# Minibinder edits against a bacterial carrier domain-containing protein

The target is a carrier domain-containing protein from bacteria.

Target sequence: MAITETQIQETMFKLLQKIAPGSSPETLGKDDDVRETLGIDSYDFLNFMIGLNEEFGVETPETDYGKLITLNDIVQYISTHAQQ

Starting minibinder: SRSIEELRRLIERLKGKGEELLRAIEAGDEEESKRIIDFIVEGLRDARALLAQVEKISPEAYRELKREKDELADSLAELAFQFRREVKRRAAQ

Backbone model:
Amino acid sequence: MAITETQIQETMFKLLQKIAPGSSPETLGKDDDVRETLGIDSYDFLNFMIGLNEEFGVETPETDYGKLITLNDIVQYISTHAQQ
Amino acid sequence: SRSIEELRRLIERLKGKGEELLRAIEAGDEEESKRIIDFIVEGLRDARALLAQVEKISPEAYRELKREKDELADSLAELAFQFRREVKRRAAQ
């Protein structure tokens, strides 16, 4: 069963709401910097990526974190790696 | 102010937890490492809430303490990466 970009985004928003309670991640534009916009730190981002691994089976090496800046960067990364 | 002092104390406590985490990782104590990581997760969440209160009181204190908290979060994330690598290394043997 194929994972859609909409499913990825919905899961991301749920995870980010847990990590940064009171944030509104659903208001992120696709090109917004996720960390800067939501005010999350490096540890929060680590927990977010761990949550994505648990949901989609995508283990993201820490050396790739620098590529994952915007909402779209992360959606594309998960979409590409989860379907392999 | 009370929120500022509370946040400073929390930051110092989390620094100490980072030292404890490193020692637990080096000792191979996976269960203790996990307990410390849980404390760190909750502590950083609490620090975020306190920072929001500090911002309302003093923009100067907010900038200083946010910088300290973010630097601490960077170092704690590195320890969490170290823990995860060590767990993977041992599972492979």

All structures and effects on binding described here come from a model's assessment of the interface, and none is measured.

## R48->D and F81->I

Here R48->D with F81->I sharply lowers predicted binding relative to the starting design. Originally, binder R48 on helix 2 rests against target A20, hydrogen bonds to the backbone of target G39 and forms a salt bridge with target D44. Binder F81 on helix 3 lies against target L46, E62 and Y65. The mutant cannot be placed reliably on the target. Repulsion from D44 and loss of the aromatic ring are both plausible causes. The starting design remains the template, the best design so far, on which each new mutant is built.

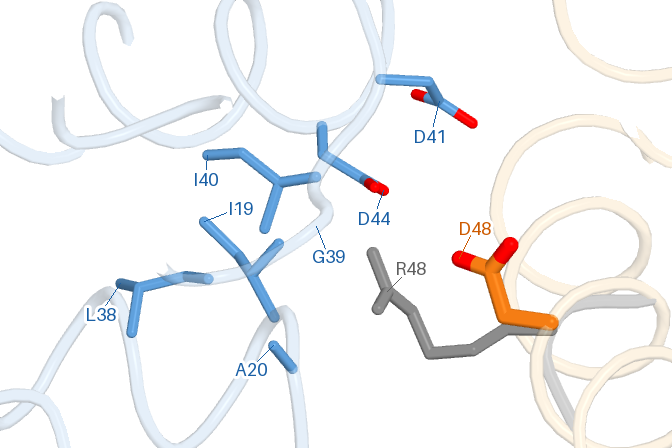
R48->D laid onto the earlier design's pose, with the old side chain gray, the new one orange, and target residues including A20, G39 and D44 blue. Only one of the repeated predictions is pictured each time, with dashes for its possible hydrogen bonds; only those that persist from model to model count as bonds in the text.

## K88->V

When K88->V is introduced into the template, predicted binding declines. Binder K88 on helix 3 forms a salt bridge with E59 in a target loop, whereas the short, uncharged valine finds no lasting partner. The hydrogen bond from binder R48 to target G39 also disappears. The charge pair appears useful, and K88 stays.

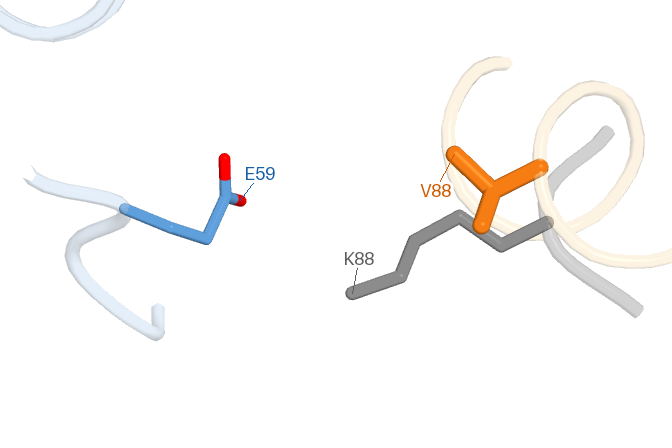
K88->V beside target E59.

## D46->E and R48->G

In the computational screen, D46->E with R48->G is predicted to weaken binding greatly, and the mutant is dropped. Binder D46 on helix 2 has no consistent contact with the target, while glycine at 48 removes the side chain that reaches target A20, G39 and D44. Glycine can also destabilize a helix. Loss of R48 is the likelier cause, but neither edit is tested alone and the mutant has no dependable bound structure.

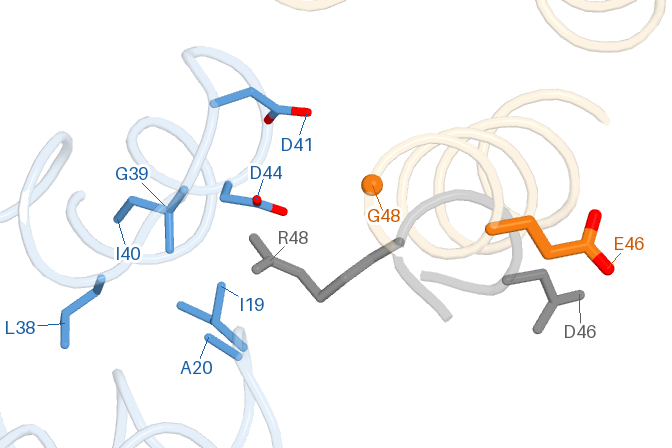
R48->G and D46->E, with target residues including A20, G39 and D44.

## I37->E

Here is the call for I37->E: predicted binding is up. Binder I37 on helix 2 only grazes Y43, which projects from a target helix, whereas E37 hydrogen bonds to it. A carboxylate can accept a hydrogen bond from a tyrosine hydroxyl and an isoleucine side chain cannot, which probably explains the gain. E37 enters the template.

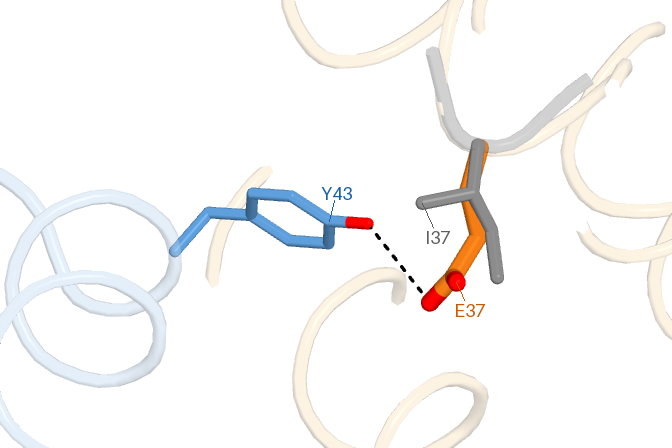
I37->E beside target Y43.

## A77->V

Here A77->V raises predicted binding. Binder A77 on helix 3 sits against target S42 and Y43, and valine keeps these contacts while also reaching target L46. Binder D74 gains a backbone hydrogen bond with target S42, although Y43 loses its hydrogen bond to binder E37 and its packing with binder A80. Filling the space beside L46 with a slightly larger nonpolar group seems to outweigh those losses. V77 is carried forward.

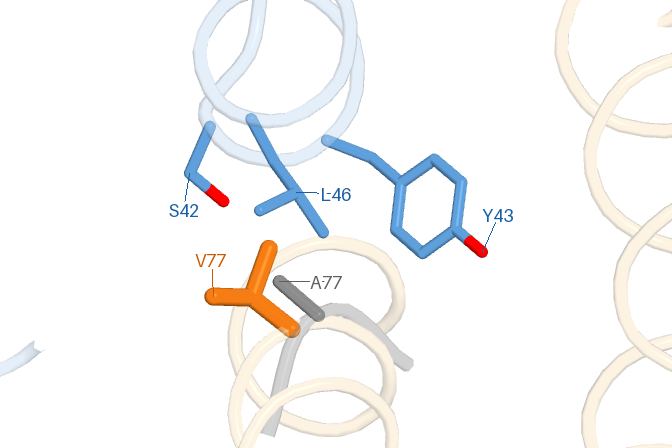
A77->V with target S42, Y43 and L46.

## R85->N

With R85->N in the template, modelled binding declines. Binder R85 on helix 3 forms a salt bridge with target E62. Asparagine is neutral and much shorter, and it makes no sustained contact with the target. The missing charge pair is the likely cost, and the template keeps R85.

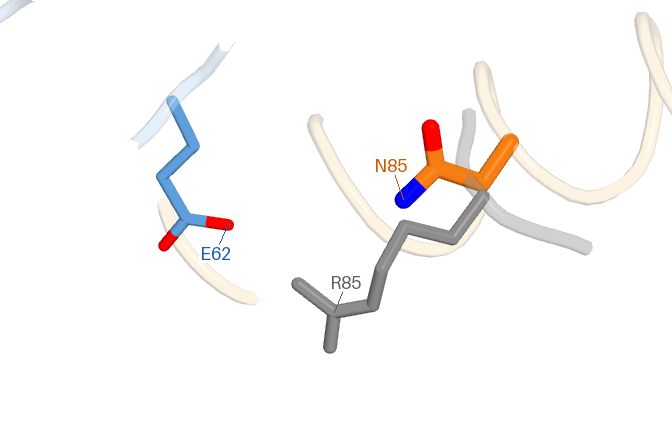
R85->N beside target E62.

## D74->A

The screen predicts that D74->A weakens binding. Binder D74 on helix 3 holds target S42 through hydrogen bonding, including a backbone bond, while alanine merely brushes that serine. In this template, the polar link appears to help, and a methyl group offers little in its place. D74 is retained.

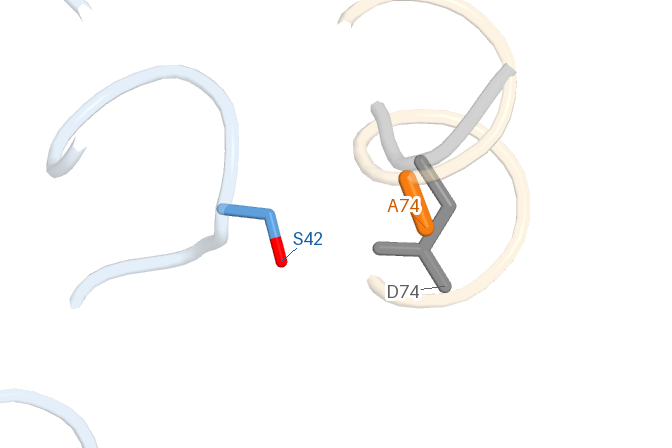
D74->A beside target S42.

## L76->F and F81->L

For L76->F with F81->L, the computed call is that binding is down. On binder helix 3, position 76 lies against target Y43 with either side chain. Leucine at 81 still meets target E62 but no longer reaches target L46 or Y65, and the salt bridge from binder R85 to E62 is lost. Added packing of binder R45 on target P21 and binder R84 on target I50 evidently does not compensate. The contacts point to position 81, though the pair cannot separate the two effects. Neither edit is kept.

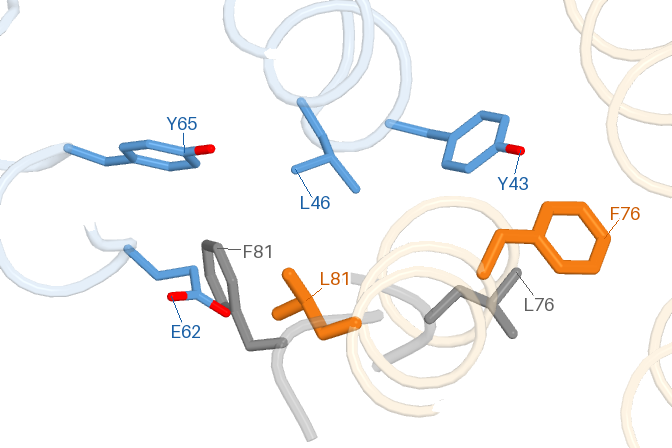
F81->L and L76->F with target Y43, L46, E62 and Y65.

## E37->I and A73->T

Here E37->I with A73->T lowers predicted binding by a wide margin. In the template, binder E37 only skims target Y43, and binder A73 on helix 3 fits against D41 in a target loop. No reliable complex emerges for the mutant. The first edit reverses an earlier gain, and the branched threonine may crowd the loop, but their shares of the loss are unknown. The template is unchanged.

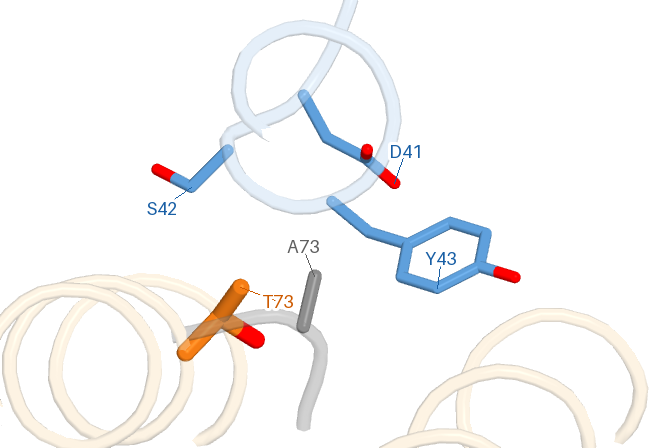
A73->T with target D41, S42 and Y43.

## K69->N

When K69->N is introduced, predicted binding falls steeply. Binder K69 on helix 3 forms a salt bridge with target D41, and the asparagine mutant has no trustworthy placement on the target. Binder D70 also lies near D41, so removing the lysine may both erase an attraction and leave a repulsion unbalanced. Because this edit is made alone, it is direct evidence that the prediction depends on K69, which stays.

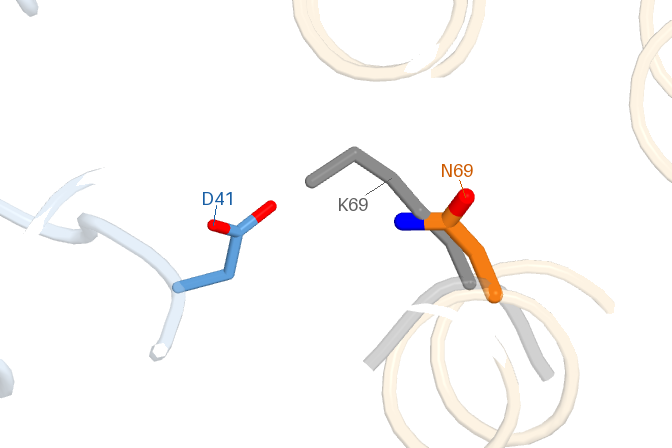
K69->N laid onto the earlier design's pose, beside target D41.

## F81->W

In the screen, F81->W is predicted to leave binding about the same. Tryptophan covers target L46, E62 and Y65, just as the binder's phenylalanine does. This patch seems to accept a larger aromatic ring without rewarding the extra size. The template keeps F81.

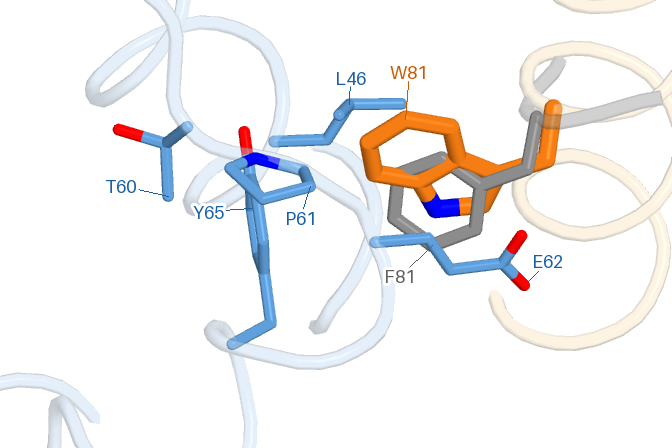
F81->W with target residues including L46, E62 and Y65.

## F81->L

Here is the call for F81->L alone: predicted binding is down. The binder's leucine retains contact with target E62 but gives up target L46 and Y65. Binder R45, A80 and R84 gain packing against target P21, Y43 and I50, respectively, without making up the difference. Together with the tryptophan result, this suggests that a broad ring spans the patch better than a smaller aliphatic group. The edit is discarded.

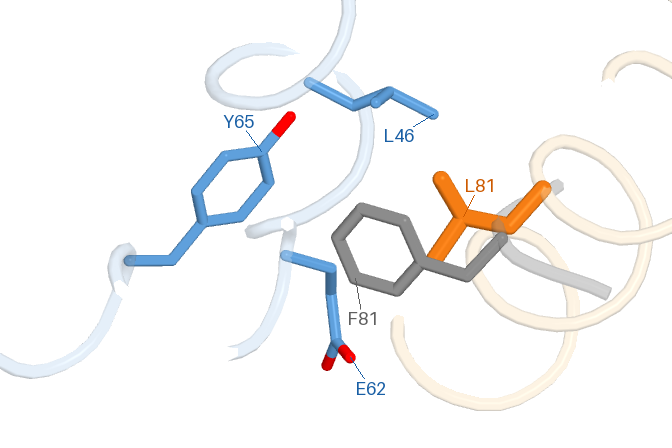
F81->L with target L46, E62 and Y65.

## V41->G and L76->T

Here V41->G with L76->T raises predicted binding. Binder V41 on helix 2 lightly touches target Y43 and N47, and glycine keeps only the faint contact with Y43. Binder T76 lies against Y43 as leucine did. Nearby, binder E37 regains its hydrogen bond to Y43 and now packs against it too, while binder I40 loses its packing there. The smaller side chains may let the tyrosine settle toward E37, though neither edit can be credited alone. Both join the template.

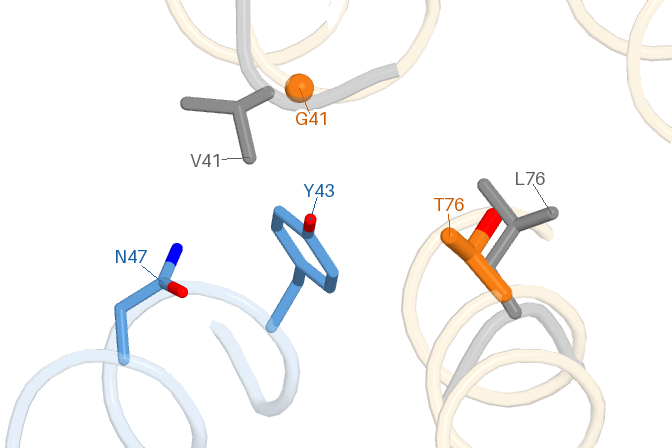
L76->T and V41->G with target Y43 and N47.

## R84->K

When R84->K is placed in the template, modelled binding holds roughly steady. Binder R84 on helix 3 now has only a glancing contact with target I50, and lysine has an equally marginal one with target E59. The edit preserves the positive charge at a position that seems to contribute little. R84 remains.

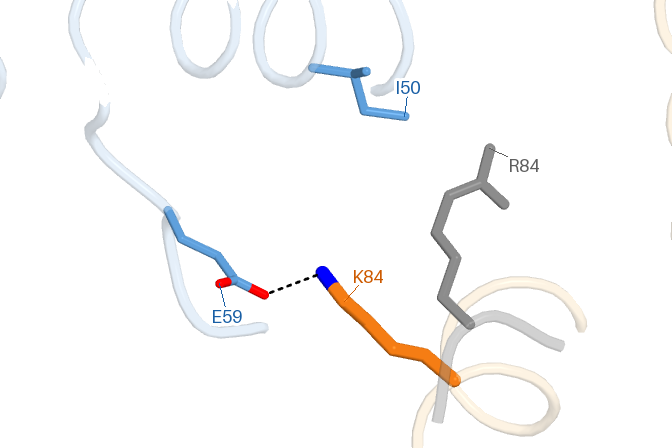
R84->K with target I50 and E59.

## R45->E and F81->D

The screen predicts weaker binding for R45->E with F81->D. Binder R45 on helix 2 has no stable target contact, and glutamate there just reaches target P21. Aspartate at 81 gives up the ring's packing on target L46, E62 and Y65 and puts a negative charge near E62, which also loses its salt bridge with binder R85. Position 81 is the more probable source of the decline, although an effect of E45 is not excluded. Neither edit is adopted.

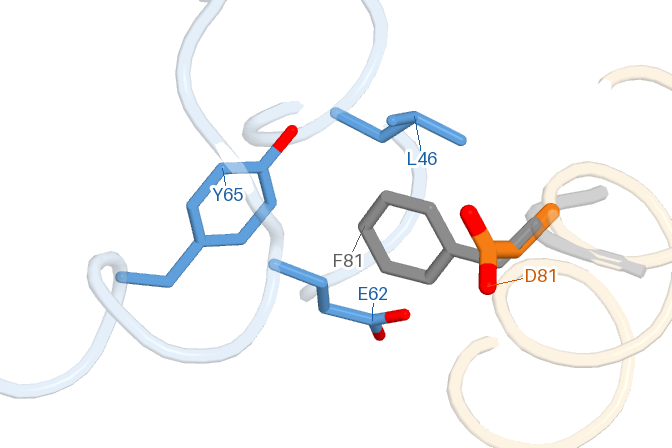
F81->D with target L46, E62 and Y65.

## I57->V

For I57->V, the computed call is that binding is essentially flat. Position 57 on binder helix 2 makes no persistent target contact with either side chain, so a neutral result is unsurprising. Binder D70 no longer sits close to the like charge of target D41, but this brings no evident benefit. The template keeps I57.

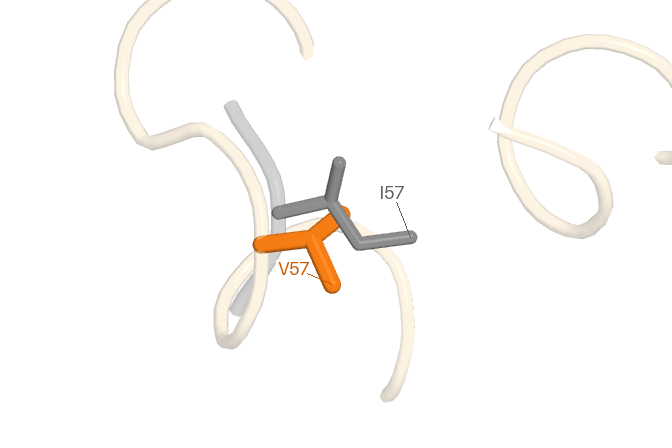
I57->V, with no target residue near enough to be drawn.

## D74->K and F81->L

Here D74->K with F81->L keeps predicted binding about level. Binder K74 loses the aspartate's hydrogen bonding to target S42 and scarcely contacts it, while binder L81 packs only against target E62. The salt bridge from binder R85 to E62 disappears, as does the close approach of binder D70 to target D41.

The contacts do not readily explain this result, since D74->A and F81->L are each unfavorable in an earlier template. A positive charge near the acidic target surface may compensate, or the newer template may be more tolerant. Neither edit is carried forward.

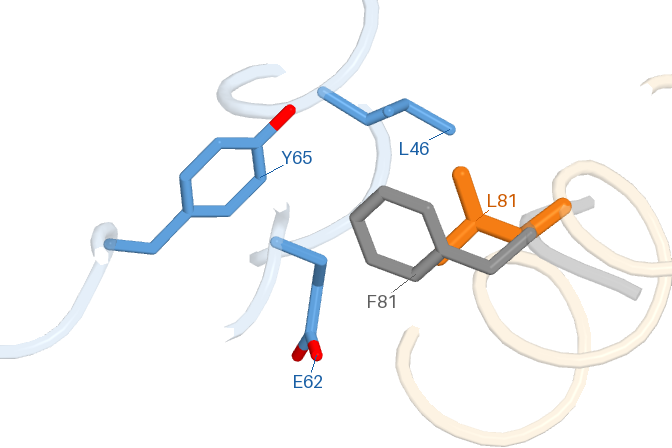
F81->L with target L46, E62 and Y65.

## The design with I37->E, V41->G, L76->T and A77->V

The best design combines these four edits and is predicted to bind far better than the starting design, with a confidently modelled interface.

Final sequence: SRSIEELRRLIERLKGKGEELLRAIEAGDEEESKRIEDFIGEGLRDARALLAQVEKISPEAYRELKREKDELADSTVELAFQFRREVKRRAAQ

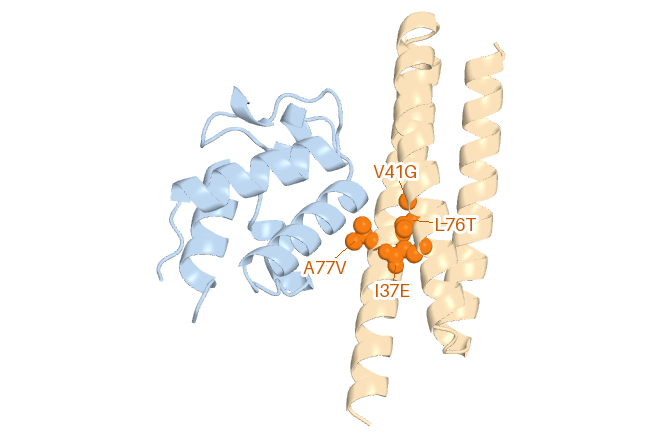
The whole final complex, with the target pale blue, the binder pale orange, and side chains that differ from the start as orange spheres.

## What this target wants from a binder

The predictions favor a binder that surrounds target Y43 from helices 2 and 3. Binder E37 supplies a hydrogen bond acceptor, while L44, T76 and V77 supply packing. Fit seems to matter more than bulk: valine is preferred to alanine at 77, where it reaches target L46, yet the smaller G41 and T76 are favored as a pair. At binder position 81, an aromatic ring, either F or W, covers target L46, E62 and Y65.

They also favor long, positive side chains opposite the target's acidic residues. Binder K69 pairs with target D41, R85 with target E62 and K88 with target E59, and replacing K69 is the costliest single edit. Binder R48 is best retained too, since both mutants lacking it fare far worse, although each carries another edit and R48 is not among the final design's steady contacts. Near target D41 and S42, the favored design has a small A73 and a hydrogen-bonding D74. The evidence for A73 comes only from a double mutant, and lysine at 74 is tolerated alongside L81.

The predictions argue against trading the salt-bridging residues for short neutral ones, cutting position 74 back to alanine, or using leucine at 81 as a lone edit. Less certainly, they disfavor acidic side chains at binder positions 48 and 81, which face target D44 and E62.